The target is a response regulator from an unclassified Butyrivibrio.

Target sequence: MSKKILAVDDSVVETMYLKGFAGKIDDVTFEYAKSHEEAIKLCSQEKFGLILIDECMPDGDAFGLLAAIRELDDLNAKTPAIAMGNPSDFAGEEYLEKTGFANYLEKPVDFYMLKAAISLYSL

Starting nanobody binder, numbered sequentially along the chain: QVQLQESGGGLVQAGGSLRLSCAASGRTDSSVAIGWFRQAPGKEREFVATVSGSGDFTVYADFVKGRFTLSRDNAKNMVYLQMNSLKPEDTAVYYCGASTVDIDDDEVYLDEYWGQGTQVTVSS

Predicted structure:
């Protein structure tokens, strides 16, 4: 079964890494959004198995986007989401509990860490 | 280049424990994640656990369910897999693996590195 992943990041370099990694992971399809507006639009149109959200974007933080996606409708209300960023962005044991993210990934995103996250969390 | 060498495999009875070690050398600075994978006879290699370069983030396969603990000592360039409550289904060759990524002229190059593997056998 192909797993559909949404990656939300405005970084050209990080997106190149994710595209390169996606080509090497079996049964996975990635879609990319360069802004929170694009991500919200895609999440209103398609069901994703996993949403990856960069913590530090000009549009706002990853929690704000996740909250907006959860309020759209039922399509992605329960879709797992993973925040991407620096370790300091996720300091404190309460981050996952307060935000509702299933987990987080340290940047630069590692291939095996990404592959594991998809396997474990993607619907 | 990354070089990986596993150790610590062996024969153990069900319910027992083993500690696997992965010695890393070469370009294994704190930015390179190291994972454990396993391959049973007639099966494809499957993910077990991986730890980020910093050691702050660890991801485990569902079948692990708290039985295995992955840790990292960057001062010694060692990654350890503590395997408890072992079951016959855990019998496999265990490999540590790493990858590096480079961008050259807008193309992404991924290189994968594997150790030689260490046999874990769990008798009932």
């Amino acid at each position: 079964m192909s797993k559909k992943i949404l990656a939300v990041d405005d970084s050209v370099v990080e997106t190149m890494y994710l595209k390169g990694f996606a080509g090497k992971i079996d049964d996975v399809t990635f879609e990319y959004a360069k802004s929170h507006e694009e991500a919200i639009k895609l999440c209103s149109q398609e069901k994703f198995g996993l949403i990856l959200i960069d913590e530090c974007m000009p549009d706002g933080d990853a929690f704000g986007l996740l909250a907006a996606i959860r309020e759209l409708d039922d399509l992605n209300a329960k879709t797992p989401a993973i925040a991407m960023g620096n370790p300091s962005d996720f300091a404190g044991e309460e981050y996952l509990e307060k935000t509702g993210f299933a987990n987080y990934l340290e940047k630069p995103v590692d291939f095996y860490m990404l592959k594991a996250a998809i396997s474990l969390y993607s619907l | 280049q990354v070089q990986l060498q596993e150790s610590g495999g062996g024969l153990v009875q069900a319910g027992g424990s083993l500690r696997l070690s992965c010695a890393a050398s070469g370009r294994t600075d704190s930015s390179v994640a190291i994972g454990w994978f396993r391959q049973a006879p007639g099966k494809e290699r499957e993910f077990v656990a991986t730890v980020s370069g910093s050691g702050d983030f660890t991801v485990y396969a569902d079948f692990v369910k708290g039985r295995f603990t992955l840790s990292r000592d960057n001062a010694k360039n060692m990654v350890y897999l503590q395997m408890n409550s072992l079951k016959p289904e855990d019998t496999a060759v265990y490999y540590c693996g790493a990858s590096t990524v480079d961008i050259d002229d807008d193309e992404v190059y991924l290189d994968e590195y594997w150790g030689q593997g260490t046999q874990v056998t769990v008798s009932s």

All structures and effects described here are computed predictions, plausible but not verified by measurement.

The first mutant, S52M, replaces a CDR2 serine that lies against target Glu106 and hydrogen-bonds to it. With S52M, the predicted association of binder and target seems to deteriorate. The methionine variant cannot be placed reliably, perhaps because a long nonpolar side chain suits this carboxylate poorly. The starting design remains the template, the best design so far, on which new mutations are made.

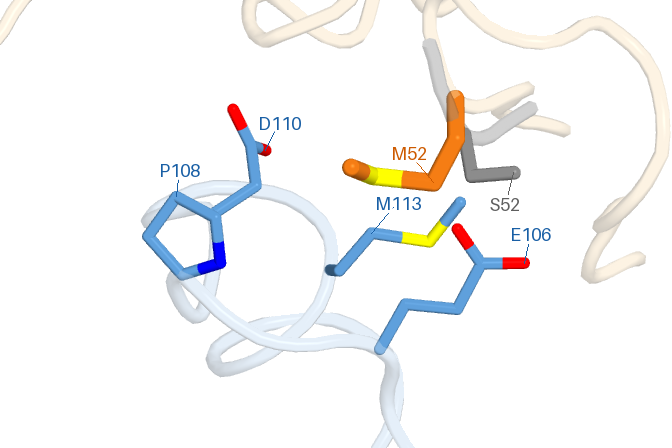
S52M beside target Glu106 and Met113, with the old side chain in gray, the new one in orange and target residues in blue. These views use one predicted model apiece and draw its polar contacts as dashes; the description keeps to bonds found in a majority of the models.

F57N removes a CDR2 ring that rests on target Pro87, Tyr104 and Glu106. Predicted affinity for this variant goes up, and it becomes the template. Asn57 touches target Tyr104 and Met113 and hydrogen-bonds to the Tyr104 backbone. This polar contact may outweigh both the lost aromatic surface and a new, repulsive approach of binder Asp56 to target Glu106.

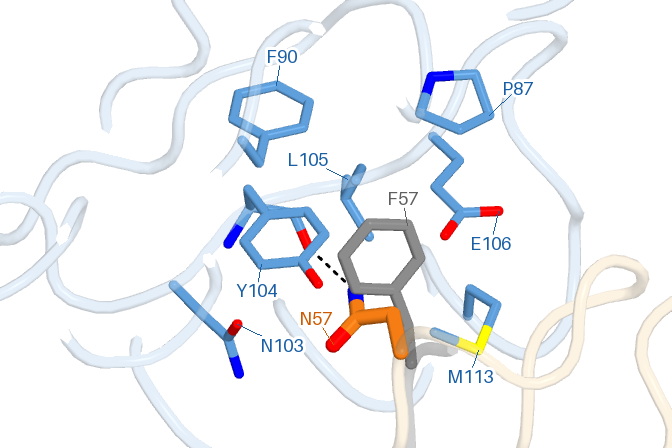
F57N among target Pro87, Tyr104, Glu106 and Met113.

In T50I/S52V/S54N/G97A, the original Thr50 contacts target Met113, both serines hydrogen-bond to target Glu106, and Gly97 grazes target Tyr112. Adding these mutations is expected to make binding much weaker. No dependable arrangement of the complex emerges. Losing the serine hydroxyls is a plausible cause, although the mutations cannot be judged separately.

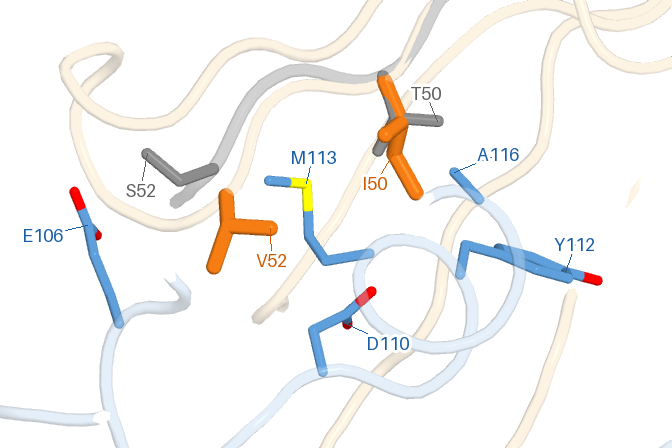
S52V and T50I, overlaid on the template's pose, near target Glu106 and Met113.

S99R alters a CDR3 serine that sits against target Tyr112. With S99R, the modelled association seems to deteriorate sharply, and the binder's position becomes uncertain. Arginine could in principle pair with nearby target Asp110, but it is probably too large for the site.

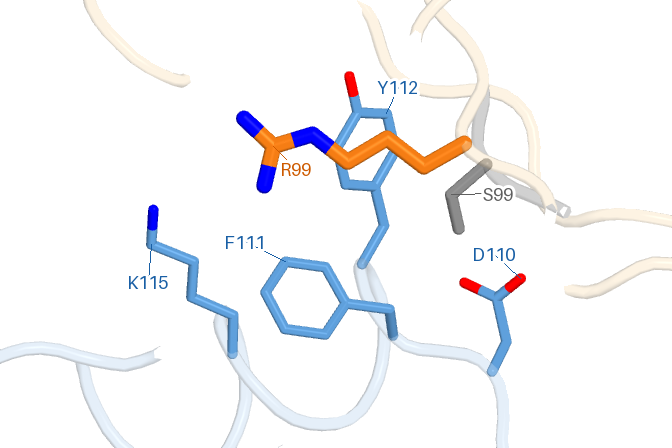
S99R beside target Asp110, Phe111 and Tyr112.

S52T adds a methyl group to the binder serine that engages target Glu106. Predicted affinity goes down. Thr52 contacts target Met113 instead of bonding to Glu106, and binder Asn57 loses its bond to the target backbone. Together with S52M, this suggests that position 52 needs a hydroxyl on a side chain small enough to present it to the carboxylate.

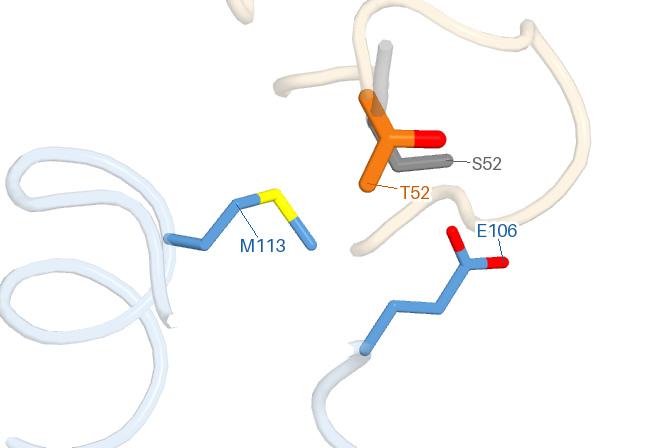
S52T with target Glu106 and Met113.

T50G deletes a CDR2 side chain that leans on target Met113. Adding T50G is predicted to make binding tighter, and it joins F57N in the template. Gly50 only brushes Met113, which parts from binder Ala33 and meets binder Val59. Meanwhile, Asn57 trades its backbone bond to target Tyr104 for a bond to target Asn103. Removing bulk may let CDR2 settle more favorably.

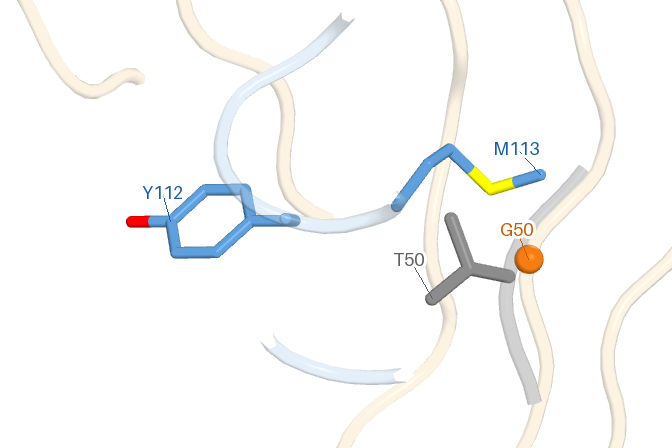
T50G near target Tyr112 and Met113.

A33S/S99D/I103T/L110F spans CDR1 and CDR3. In the template, Ala33 touches target Asp110, Ser99 target Tyr112, Ile103 target Met16 and Tyr17, and Leu110 target Lys24 and Phe111. With this set, the computed association seems to deteriorate greatly, leaving no trustworthy binding geometry. Repulsion between the new Asp99 and target Asp110 is one possible contributor, and reduced hydrophobic surface at binder position 103 is another.

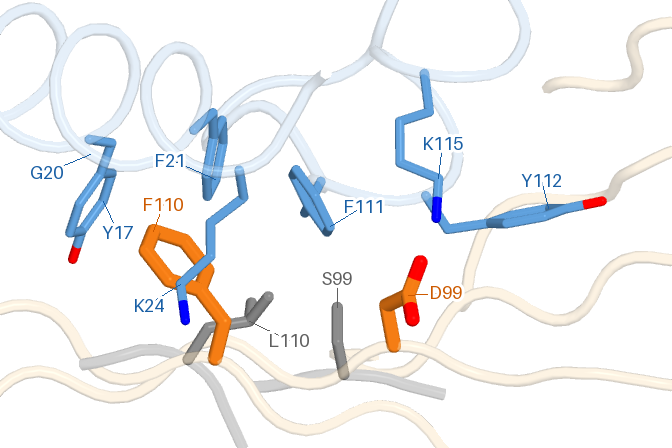
L110F and S99D with target Lys24, Phe111 and Tyr112.

S54L replaces a CDR2 serine that touches target Pro87 and hydrogen-bonds to target Glu106. Predicted affinity for the S54L variant falls steeply. Its contacts cannot be assigned with confidence, but a leucine side chain cannot donate a hydrogen bond, so the carboxylate probably loses an important partner.

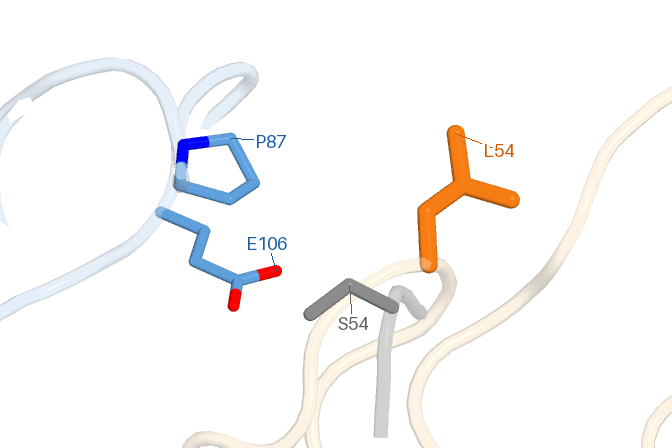
S54L beside target Pro87 and Glu106.

V51Y enlarges a CDR2 valine that has only marginal contact with target Met113. Adding V51Y is expected to make binding far weaker. The complex is poorly defined, and so slight an original contact does not explain the loss. The ring might disturb the nanobody's own packing beneath the loop.

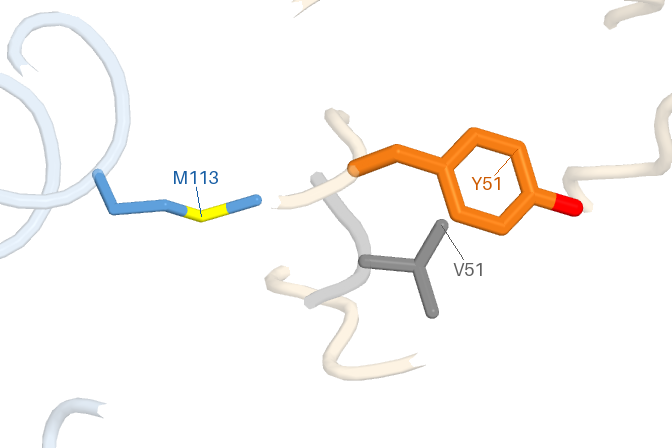
V51Y with target Met113.

S30T/D56R/V101T/L110I involves all three CDRs. Ser30 has no persistent partner, while Asp56 makes a backbone hydrogen bond with target Tyr104 and lies near target Glu106. Val101 rests on target Tyr17 and Phe21, and Leu110 on target Lys24 and Phe111. With these mutations, the predicted association seems to improve, and all four enter the template. Arg56 keeps the backbone bond without the charge repulsion, and Ile110 adds target Phe21 to the leucine's contacts. Thr101 retains the valine's partners, and Thr30 stays unengaged. Charge relief and fuller packing are the likely benefits, although neither is tested alone.

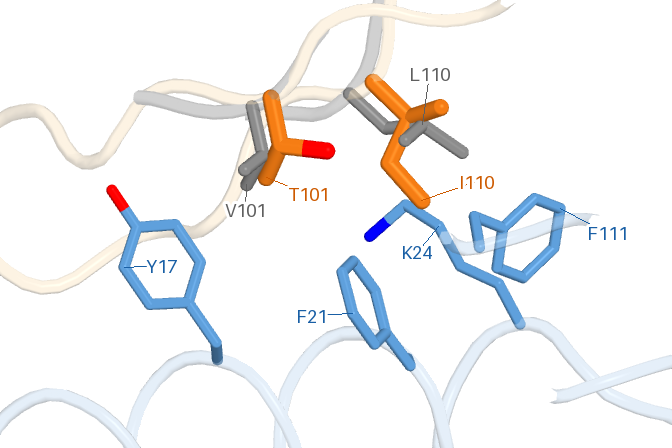
L110I and V101T among target Tyr17, Phe21, Lys24 and Phe111.

A33K/N57I/I103F/V108Y changes Ala33 at target Asp110, Ile103 at target Met16 and Tyr17, and Val108 at target Gly20. It also replaces Asn57, which bonds to target Asn103 and touches Tyr104 and Glu106. Predicted affinity drops substantially, and no credible placement is found. The larger side chains may crowd the interface while isoleucine forfeits the amide's hydrogen bond.

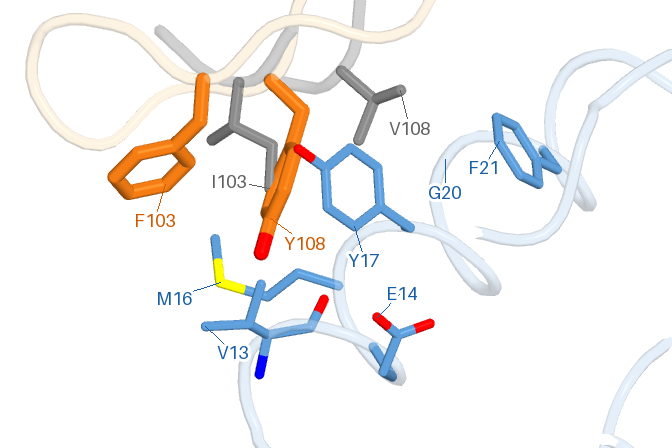
V108Y and I103F, overlaid on the template's pose, near target Met16, Tyr17 and Gly20.

In R56K/V59E/V108L/I110V, the outgoing Arg56 shares a backbone bond with target Tyr104, Val59 meets target Met113, Val108 covers target Gly20, and Ile110 contacts target Phe21, Lys24 and Phe111. Adding this set should, by prediction, make binding much weaker. The new contacts are unresolved. Placing a glutamate against the nonpolar methionine could be costly, but the other mutations may share responsibility.

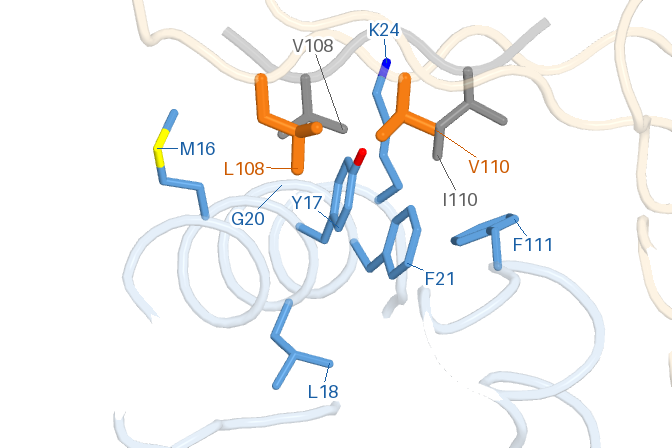
V108L and I110V with target Gly20, Phe21, Lys24 and Phe111.

G50T restores the starting threonine where the binder's glycine scarcely reaches target Met113. With G50T, the modelled association seems to deteriorate. Met113 again contacts binder Thr50 and Ala33 and leaves Val59, while Asn57 loses its bond to target Asn103 and its contact with Glu106. This reversal supports the inference that a side chain at position 50 displaces better contacts nearby.

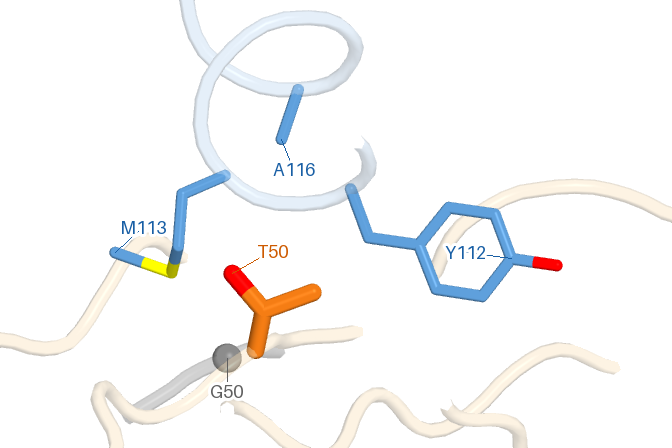
G50T near target Tyr112, Met113 and Ala116.

N57Y puts a ring in place of the CDR2 amide that bonds to target Asn103 and lies along Tyr104 and Glu106. Predicted affinity for the N57Y variant goes down. Tyr57 keeps the latter contacts and reaches target Phe90, and binder Ser54 gains a backbone bond with Glu106, but the Asn103 bond disappears. Since phenylalanine also fares worse than asparagine, the site appears to prefer a compact polar group to aromatic surface.

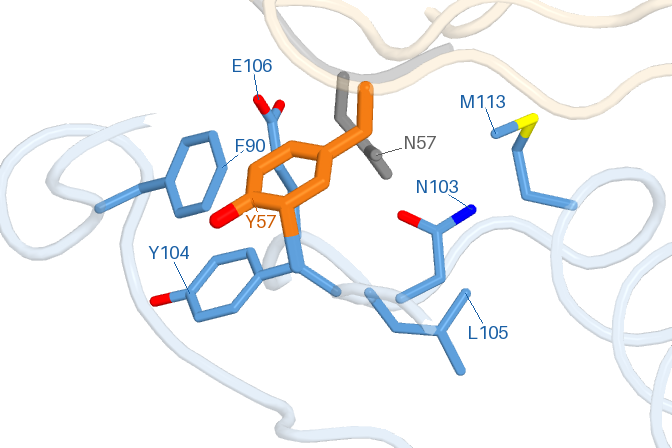
N57Y among target Phe90, Asn103, Tyr104 and Glu106.

S99P/D102T/I103V/D106G is confined to CDR3. In the current template, Ser99 hydrogen-bonds to target Asp110 and touches Tyr112, Asp102 has no stable partner, Ile103 meets target Met16 and Tyr17, and Asp106 also lies against Met16. Adding these mutations is expected to weaken binding greatly. Pro99 contacts target Phe111 and Tyr112 without the Asp110 bond, Val103 keeps the isoleucine's partners, and Gly106 all but releases Met16. The lost contacts, or altered loop geometry from proline and glycine, may outweigh a new bond between binder Asn57 and the backbone of target Glu106.

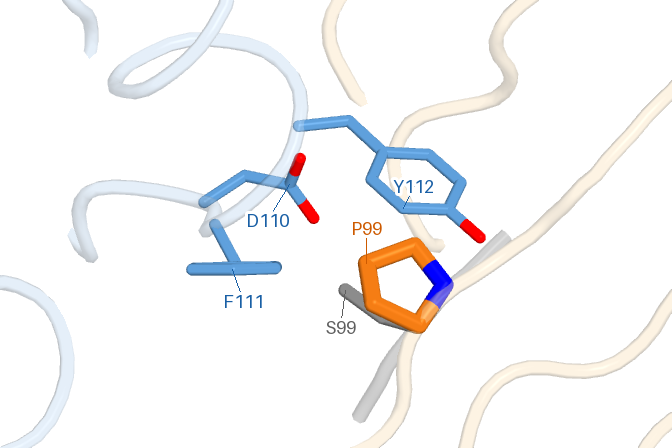
S99P beside target Asp110, Phe111 and Tyr112.

T58L/I103W/V108M/I110N changes Thr58, which skims target Asn103, and three aliphatic CDR3 residues: Ile103 at target Met16 and Tyr17, Val108 at target Gly20, and Ile110 at target Phe21, Lys24 and Phe111. With this combination, the computed association seems to deteriorate severely. Leu58 and Trp103 gain no partners. Met108 extends to Phe21 and Lys24, whereas Asn110 retains only Lys24. Lost packing against the aromatic rings at binder position 110 is a likely factor, though it is not isolated.

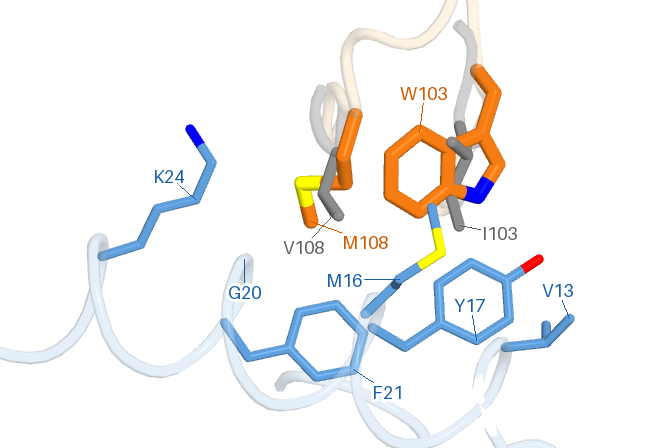
V108M and I103W with target Met16, Tyr17, Gly20, Phe21 and Lys24.

The best design overall carries S30T/T50G/D56R/F57N/V101T/L110I. It is predicted to bind far better than the starting nanobody, with moderate confidence in its modelled interface.

Final sequence: QVQLQESGGGLVQAGGSLRLSCAASGRTDTSVAIGWFRQAPGKEREFVAGVSGSGRNTVYADFVKGRFTLSRDNAKNMVYLQMNSLKPEDTAVYYCGASTTDIDDDEVYIDEYWGQGTQVTVSS

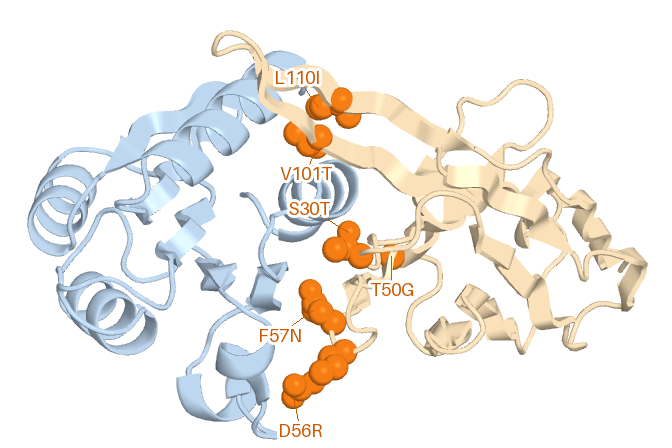
The final complex, with the target in pale blue, the binder in pale orange and side chains that differ from the start as orange spheres.

Against this target, the predictions favor a compact, polar CDR2 combined with a largely hydrophobic CDR3 contact surface. In CDR2, Ser52 and Ser54 supply hydroxyls to target Glu106, Asn57 offers an amide to target Asn103, and Gly50 appears to let Val59 reach target Met113. In CDR3, Ser99 fits beside target Asp110 and Tyr112, the latter also held by binder Phe37, Glu112 and Trp114. The modestly sized, branched Thr101, Ile103, Val108 and Ile110 cover the target helix from Met16 to Lys24, together with target Phe111.

The predictions disfavor replacing the binder serines at 52, 54 and 99, restoring a side chain at 50, or placing an aromatic ring at 51 or 57. More tentatively, because the evidence comes from combined mutations, they argue against acidic residues at binder positions 56 and 59, added bulk at 103 and 108, and a polar residue at 110.